# Side-chain requirements of a minibinder for a WG repeat-containing protein

The site on this WG repeat-containing protein posed a problem of mixed chemistry: aromatic and aliphatic side chains lay beside acidic residues and backbone groups. A binder had to cover the nonpolar surface without stranding polar groups away from water. Here a 90-residue helical minibinder was varied against that site. All structures were computer models, and every effect on binding was a prediction drawn from them rather than a measurement.

Target sequence: MKNNQAVFDIFFDNIARYDNFISVTIANKIGVMDENLNWLILPKFEEFKKLGKNHYQITLDGKIGLLDGNLHTILEPKYDYIGENFINGFAKIGLNDKYGFIGENGEIIEPRFDF

Starting binder: SSNAGSILNDFEYLPSKENQKKIIEFMEKVEKKAEKAGDEGFKKIIEFFKKLRKKLKEKILSRKELEDFFEKNDIDVKKFKEFMAKYLSQ

Predicted starting complex, target first:
């Protein structure tokens, strides 16, 4: 077995590959690196997963946010729920039993509607 | 967690020396932050961290050598990872 993997096994609990990024997990915290192992986001997220083609759902302190494809924040992690996909350019977002919408480009209708 | 599909143990396309150099770099950042914080709960791990970092600068370690080094110094890998995560998440 090649020795370069041993260092990663000791430091990381999990590694997931995306097109331009690598997410790594250390003690249940997720960070993001480029392919050259430079940190893009230091380990802090409880969850990091793809949403649609060009976005990433994040969870920080139990709250949900959204990053665009360049890892810029378009929805701060303040929400209880985000829909699994964009429909007509918008995903549902929830907070305190109300819902609203977040657009692919950061357009937001803050949660105000009853479910 | 659906995208947390593991490619663990298959992440081998970077050279071992380059991988180890990058790990050493972020260890130095973690060590500096931990010393500034003065966290007594991690004192043993901080001392070990310095030993491990120096060892990694000398050579590329195999998995067996790394595991033996942790065991020799009585360091719990899980607690080591908690230390890493705590001081990387600034």
């Amino acid at each position: 077995m090649k020795n370069n993997q041993a260092v990663f096994d000791i430091f990381f609990d999990n590694i997931a590959r995306y097109d331009n990024f690598i997410s790594v997990t250390i003690a249940n915290k997720i960070g993001v690196m480029d392919e050259n192992l430079n940190w893009l986001i230091l380990p802090k997220f409880e969850e990091f997963k793809k949403l649609g083609k060009n976005h990433y759902q994040i969870t920080l302190d139990g709250k949900i946010g959204l990053l665009d494809g360049n890892l810029h924040t378009i929805l701060e992690p303040k929400y209880d729920y985000i829909g699994e996909n964009f429909i007509n350019g918008f995903a549902k977002i929830g907070l305190n039993d109300k819902y609203g919408f977040i657009g692919e480009n950061g357009e937001i209708i803050e949660p105000r509607f009853d479910f | 967690s659906s995208n947390a599909g593991s490619i663990l143990n298959d992440f081998e396309y970077l050279p071992s020396k380059e991988n180890q150099k990058k790990i050493i770099e972020f260890m130095e950042k973690v060590e500096k932050k931990a010393e500034k914080a003065g966290d007594e709960g991690f004192k043993k791990i901080i001392e070990f961290f310095k030993k491990l970092r120096k060892k990694l600068k000398e050579k590329i370690l195999s998995r067996k050598e790394l595991e033996d080094f942790f065991e020799k110094n009585d360091i719990d890998v899980k607690k080591f990872k908690e230390f890493m995560a705590k001081y990387l998440s600034q």

All replacements were in the binder. Each design was made from and compared with the parent sequence, meaning the best one up to that point.

## Helices 1, 2 and 4

The first design combined A4L, K22R, F26D and R63Y. Binder Ala4 had grazed target Asn14 and Ala16, Lys22 had met target Leu37 and Asn38, Phe26 had rested on target Phe11 and Phe12, and Arg63 had formed a salt bridge with target Asp9. The set was expected to hurt binding. No reliable complex emerged. A carboxylate facing aromatic rings was a plausible cause, although no replacement was isolated.

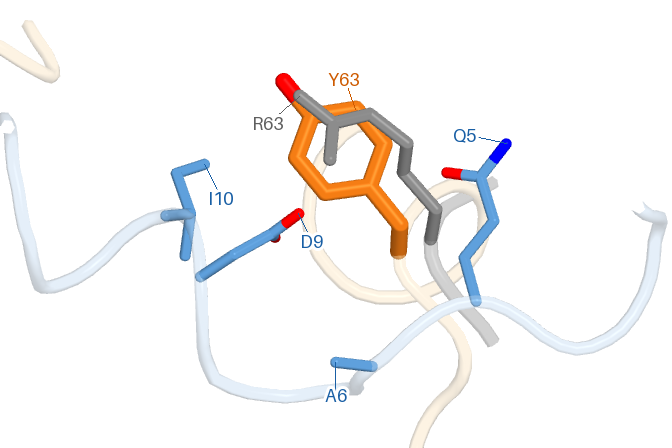
R63Y near target Ala6, Asp9 and Ile10, with the old side chain gray, the new one orange and target residues blue, as in all close-ups. Throughout, dashed lines are the polar contacts of just the one model drawn; the discussion ignores those that don't recur across predictions.

N19I replaced a helix 2 amide that lay against target Phe8. It was expected to help, and the design became the parent sequence. Isoleucine kept that contact, while binder Tyr13 gained a hydrogen bond to the backbone of target Glu35 and binder Phe26 reached target Leu37. A hydrocarbon side chain probably suited the ring better than an amide, which is costly to remove from water.

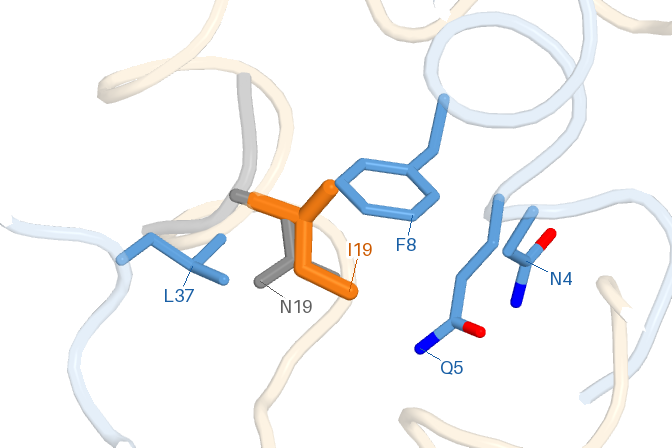
N19I beside target Phe8 and Leu37.

D10N removed the charge from a helix 1 residue that only brushed target Arg17. Predicted binding was essentially unchanged, and the parent sequence stayed. Asparagine lightly touched target Ile15 and Arg17, suggesting that this marginal contact gained little from the charge.

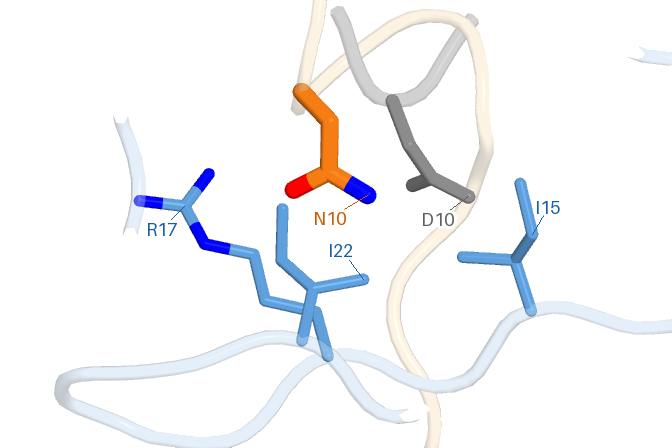
D10N near target Ile15 and Arg17, with the old binder overlaid on the new pose.

R63K altered the helix 4 arginine that touched target Ala6 and paired with Asp9. This was expected neither to help nor to hurt, and it was not adopted. Lysine kept the Ala6 contact but lost the salt bridge, which was apparently dispensable.

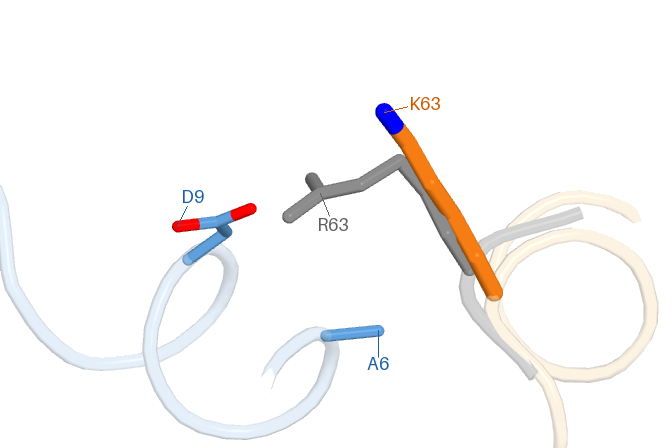
R63K beside target Ala6 and Asp9.

## The acidic edge and the binder's N-terminus

R63K returned with I7L, S16K and K81R. Binder Ile7 had skimmed target Ile15, Ser16 had touched target Asn4, Arg63 had paired with target Asp9, and Lys81 had contacted target Ile10 and paired with Asp13. Together they were expected to help, and all four entered the parent sequence.

Leu7 settled against target Ile15, Lys16 stayed on target Asn4, and Lys63 only grazed target Ala6. Arg81 kept the salt bridge, reached target Ile26 and hydrogen-bonded to the backbone of target Asp9 and Ile10. A guanidinium group can serve several acceptors at once, which may have contributed, but the gain belonged to the set.

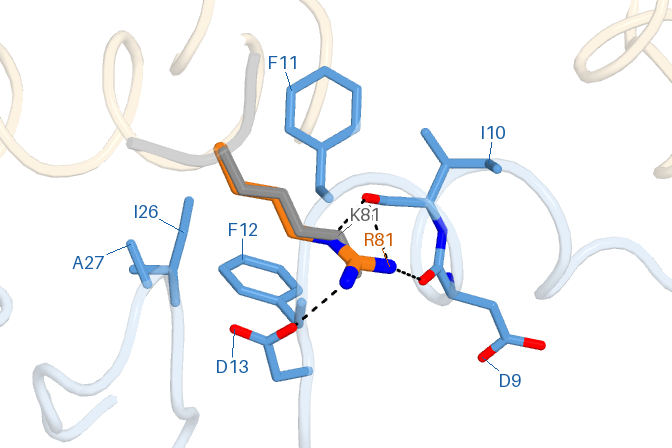
K81R among target Asp9, Ile10, Asp13 and Ile26.

S1D changed the binder's first residue, which had no lasting target contact. The expected effect was negligible, and the design was set aside. Aspartate likewise found no partner.

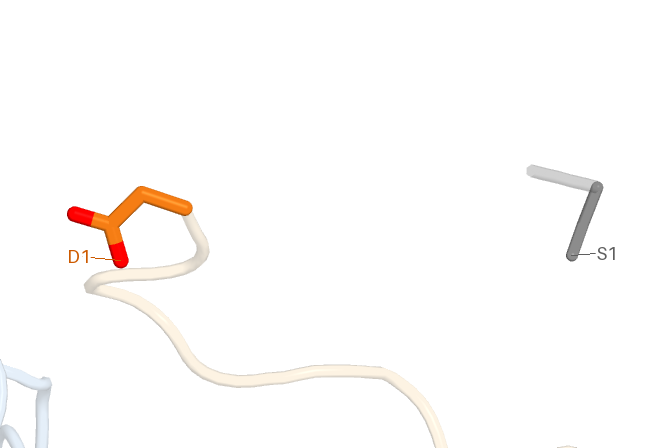
S1D with the old binder overlaid on the new pose and no target residue near enough to draw.

K63S, E65Q and R81Q neutralized three charges. Binder Lys63 had grazed target Ala6, Glu65 had no steady partner, and Arg81 had linked target Asp13 with the nearby backbone. The replacements were expected to hurt and were discarded. Ser63 made only glancing contacts and Gln65 none. Gln81 still hydrogen-bonded to target Asp13 and the Ile10 backbone, but lost the salt bridge and the bond to Asp9, a possible source of the decline.

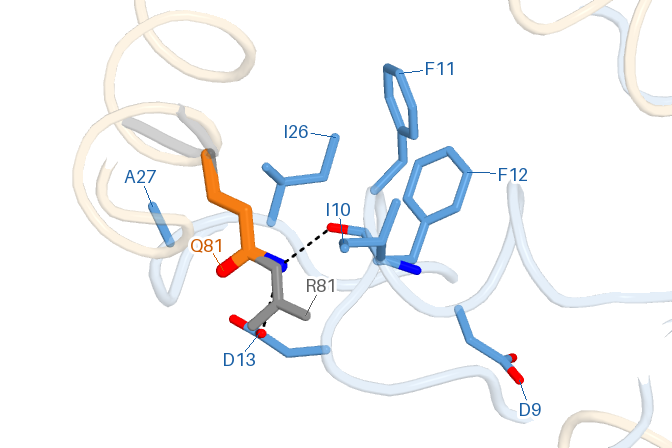
R81Q near target Asp9, Ile10 and Asp13.

## Helix 5 and the target's Trp39–Pro43 patch

L88G removed a side chain that lay on target Trp39 and Pro43. The model indicated that this would hurt. Glycine barely reached target Ile26 and Pro43, and the binder shifted, gaining some contacts but losing those from its Phe26 to target Met33 and its Leu66 to target Val7. Leucine probably anchored this end of the interface, and glycine may also have loosened the helix.

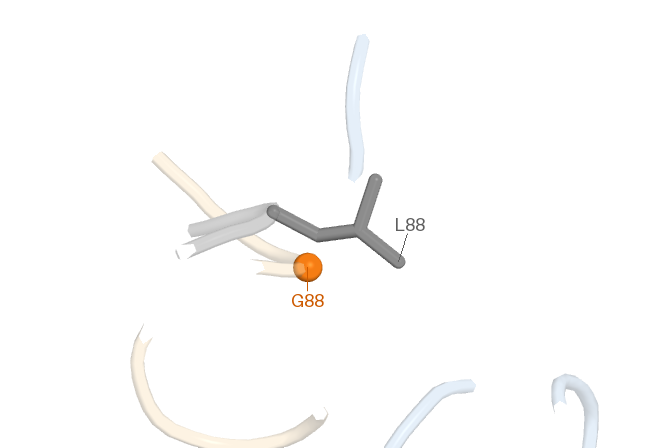
L88G with the old binder overlaid on the new pose and no target residue within drawing range.

The next design carried D10Y, E12K, M84Q and L88F. Binder Asp10 had brushed target Arg17, Glu12 had been free, Met84 had covered target Phe11 and Ile26, and Leu88 had covered target Trp39 and Pro43. It was expected to hurt severely. The binder could not be placed with confidence. Polar glutamine on a nonpolar surface was one candidate explanation among four changes.

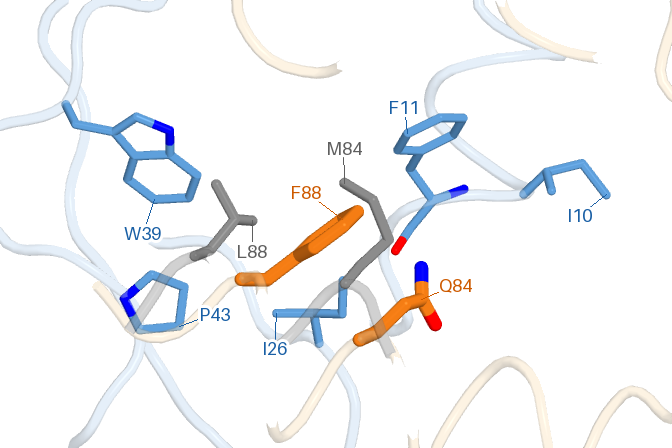
L88F and M84Q overlaid on the earlier pose, near target Phe11, Ile26, Trp39 and Pro43.

Y13K, F80W and A85F followed. Binder Tyr13 had bonded to the backbone of target Glu35, Phe80 had touched target Phe11, and Ala85 had sat on target Ile26. These too were expected to hurt greatly. Lys13 lost hold of the target, and binder Leu14 left target Leu37. Trp80 extended to target Ile10, and Phe85 moved onto target Ala27, Lys29 and Pro43. The larger rings' new contacts may have been a poor trade for the lost loop contacts.

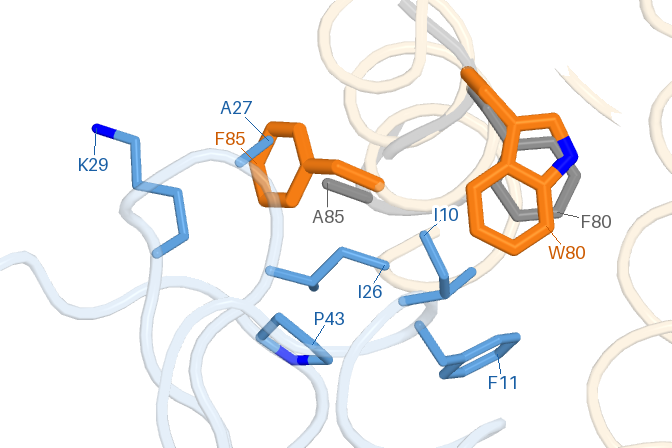
A85F and F80W near target Ile10, Phe11, Ile26, Ala27 and Pro43.

I19N, L61N, E82Y and L88G were then combined. Binder Ile19 had by now engaged target Phe8 and Leu37, Leu61 and Glu82 had grazed target Ala6 and Ala27 respectively, and Leu88 had rested on target Trp39 and Pro43. The combination was expected to hurt badly. It gave no dependable pose, consistent with undoing the favorable N19I while repeating the unfavorable L88G.

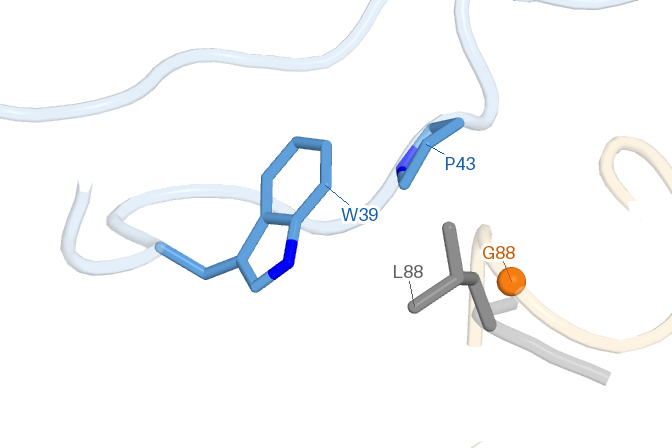
L88G overlaid on the earlier pose, beside target Trp39 and Pro43.

## The aromatic center and its flanks

Another design joined F11L, F26W, E65R and L88F. Binder Phe11 had nestled among target Gln5, Phe8, Ile15, Ile22 and Leu37, and Phe26 among target Phe12, Met33, Leu37 and Trp39. Glu65 had been free, and Leu88 had lain on target Trp39 and Pro43. The expected effect was to hurt binding. Leu11 retained only target Phe8 and Ile15, Trp26 exchanged target Trp39 for Phe8, Phe88 kept leucine's partners, and Arg65 found none. Leucine may have underfilled the pocket, though it was not tested alone.

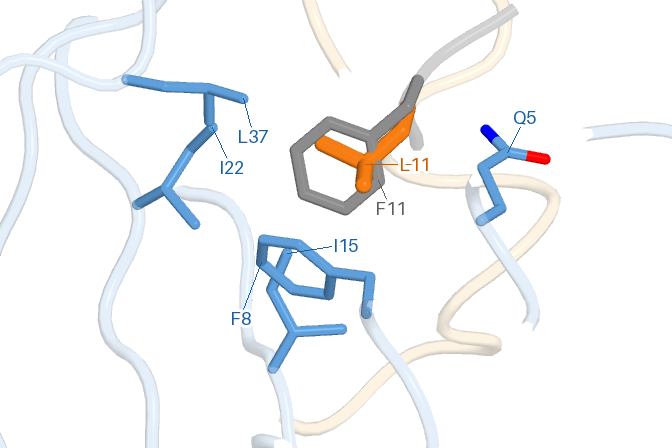
F11L among target Phe8, Ile15, Ile22 and Leu37.

F26K changed only the binder ring that contacted target Phe12, Met33, Leu37 and Trp39. By itself it was expected to hurt severely. No credible complex was obtained. As with the earlier aspartate, a charge probably could not be accommodated on this nonpolar patch.

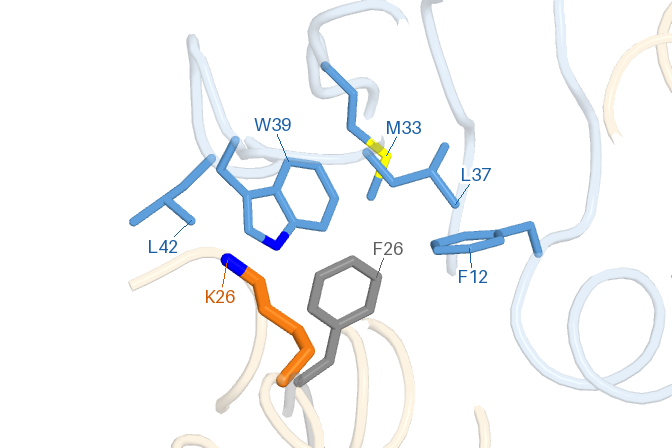
F26K overlaid on the earlier pose, among target Phe12, Met33, Leu37 and Trp39.

K16R, K22R, K63L and F70M came next. Binder Lys16 had touched target Asn4, Lys22 had lain on target Leu37 and bonded to Asn38, Lys63 had grazed target Ala6, and Phe70 had covered target Ile10. The set was expected to hurt greatly. Most contacts survived, although Arg16 added target Met1 and Arg22 bonded to the backbone of target Asn36 instead of Asn38. These modest differences did not explain so large a decline.

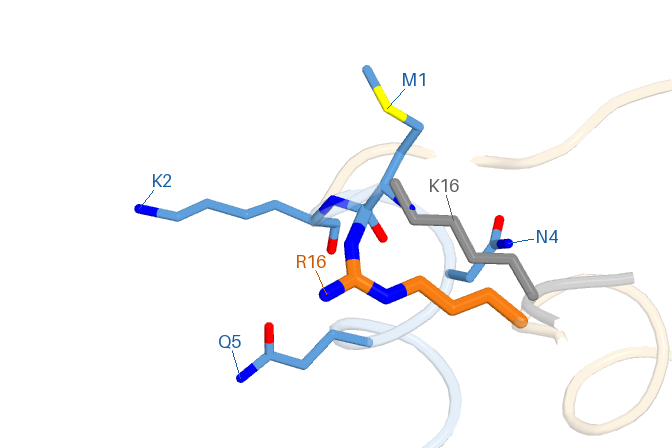
K16R near target Met1 and Asn4.

L7V, Q20V, L66W and F70M were made together. Binder Leu7 had contacted target Ile15, Gln20 had skimmed target Val7, Leu66 had spanned target Ala6, Val7 and Ile10, and Phe70 had met target Ile10. This design was also expected to hurt. Binder Val7 and Met70 lost steady contact, Val20 remained marginal, and Trp66 kept only target Ile10. Shape therefore seemed to matter as well as hydrophobicity.

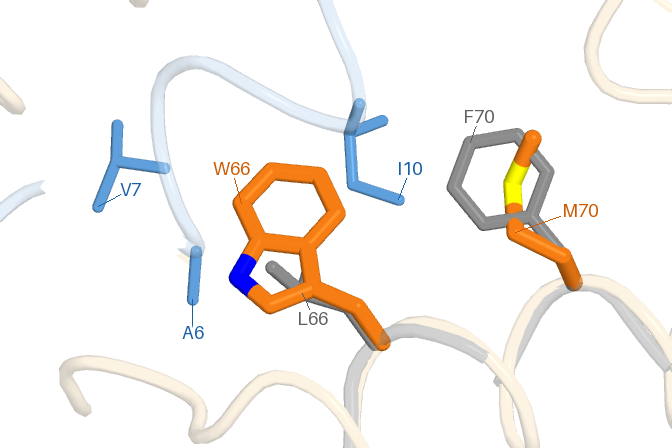
L66W and F70M near target Ala6, Val7 and Ile10.

## Around target Ile10 and Phe8

V77W enlarged a helix 5 residue that scarcely reached target Ile10. The replacement was expected to hurt. Tryptophan made fuller contact with that isoleucine, so the contacts did not account for the result, although crowding of neighboring binder residues was possible.

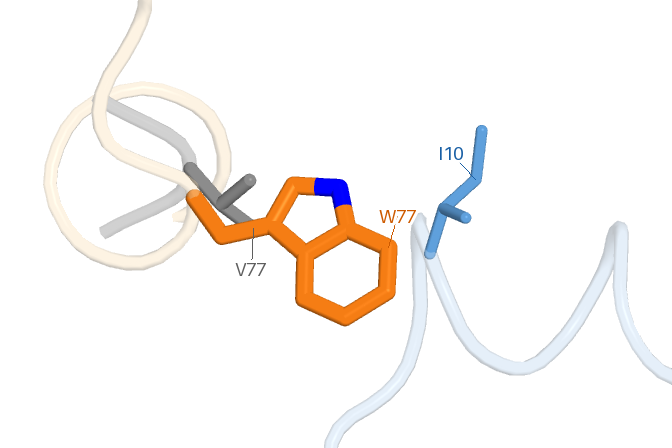
V77W beside target Ile10.

G5N, I19V and I46K formed the next design. Binder Gly5 and Ile46 had no steady target partners, whereas Ile19 had contacted target Phe8 and Leu37. The three were expected to help and were carried into the parent sequence. Val19 kept both partners, Asn5 and Lys46 gained none, and binder Phe26 lost target Phe12. The contacts offered no clear explanation, and effects on the binder's own fold remained possible.

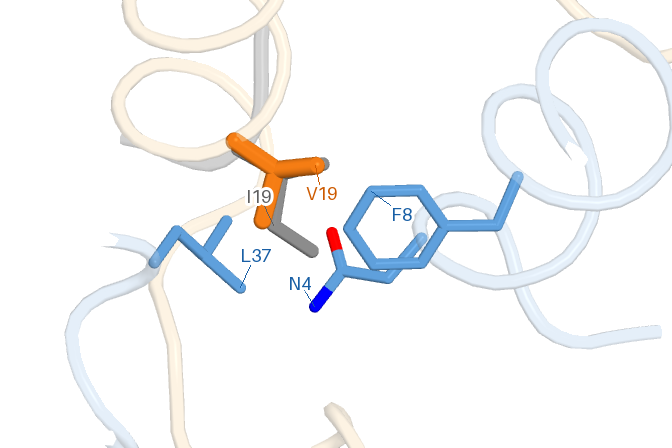
I19V beside target Phe8 and Leu37.

I23Y, S62L, F80Y and A85D were applied together. Binder Ile23 had lain on target Val7 and Phe11, Ser62 had grazed target Ala6, Phe80 had met target Phe11, and Ala85 had touched target Ile26. They were expected to hurt badly. The binder's position could not be reliably modelled. Hydroxyls and a carboxylate were likely poor matches for these nonpolar partners, though their effects were not separated.

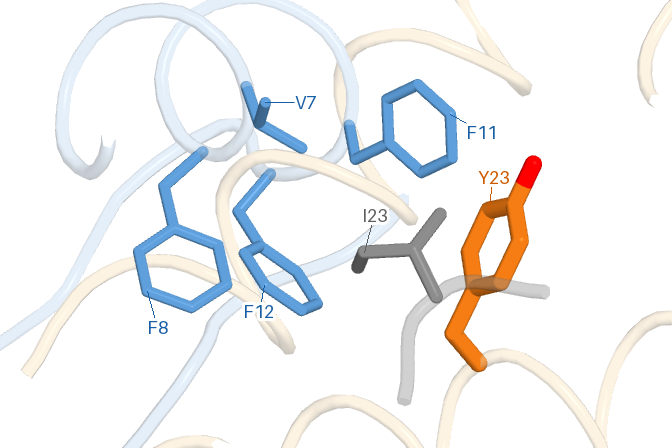
I23Y overlaid on the earlier pose, near target Val7, Phe8, Phe11 and Phe12.

## The resulting interface

The best design overall carried G5N, I7L, S16K, N19V, I46K, R63K and K81R. It was predicted to bind far better than the starting binder, with a confidently modelled interface.

Final binder: SSNANSLLNDFEYLPKKEVQKKIIEFMEKVEKKAEKAGDEGFKKIKEFFKKLRKKLKEKILSKKELEDFFEKNDIDVKKFREFMAKYLSQ

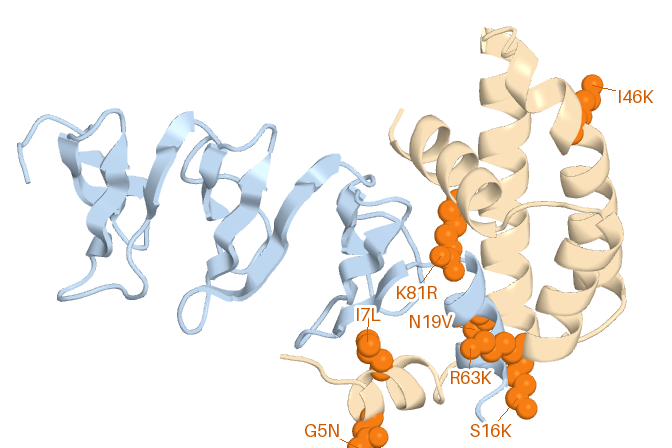
The final complex, with the target pale blue, the binder pale orange and side chains that differ from the start shown as orange spheres.

The predictions favored a well-fitted nonpolar core. Single replacements supported a branched aliphatic residue at binder position 19 against target Phe8, phenylalanine over lysine at 26 near target Met33 and Trp39, and leucine over glycine at 88 near target Pro43. Less directly, the models favored keeping binder Phe11 against target Phe8, Ile15 and Ile22, binder Ile23 and Phe80 on target Phe11, and binder Leu7, Leu66 and Phe70 on target Ile15, Val7 and Ile10.

At the rim, the favored arrangement had binder Arg81 engaging target Asp13 and the adjacent backbone, Tyr13 bonding to the backbone of target Glu35, and Lys22 bonding to target Asn38. Binder Lys63 paired with target Asp9 in the final model, although that bridge had appeared optional. The predictions argued against placing charged or polar groups on the nonpolar patches, shrinking the anchoring side chains, and adding bulk merely to make more contact.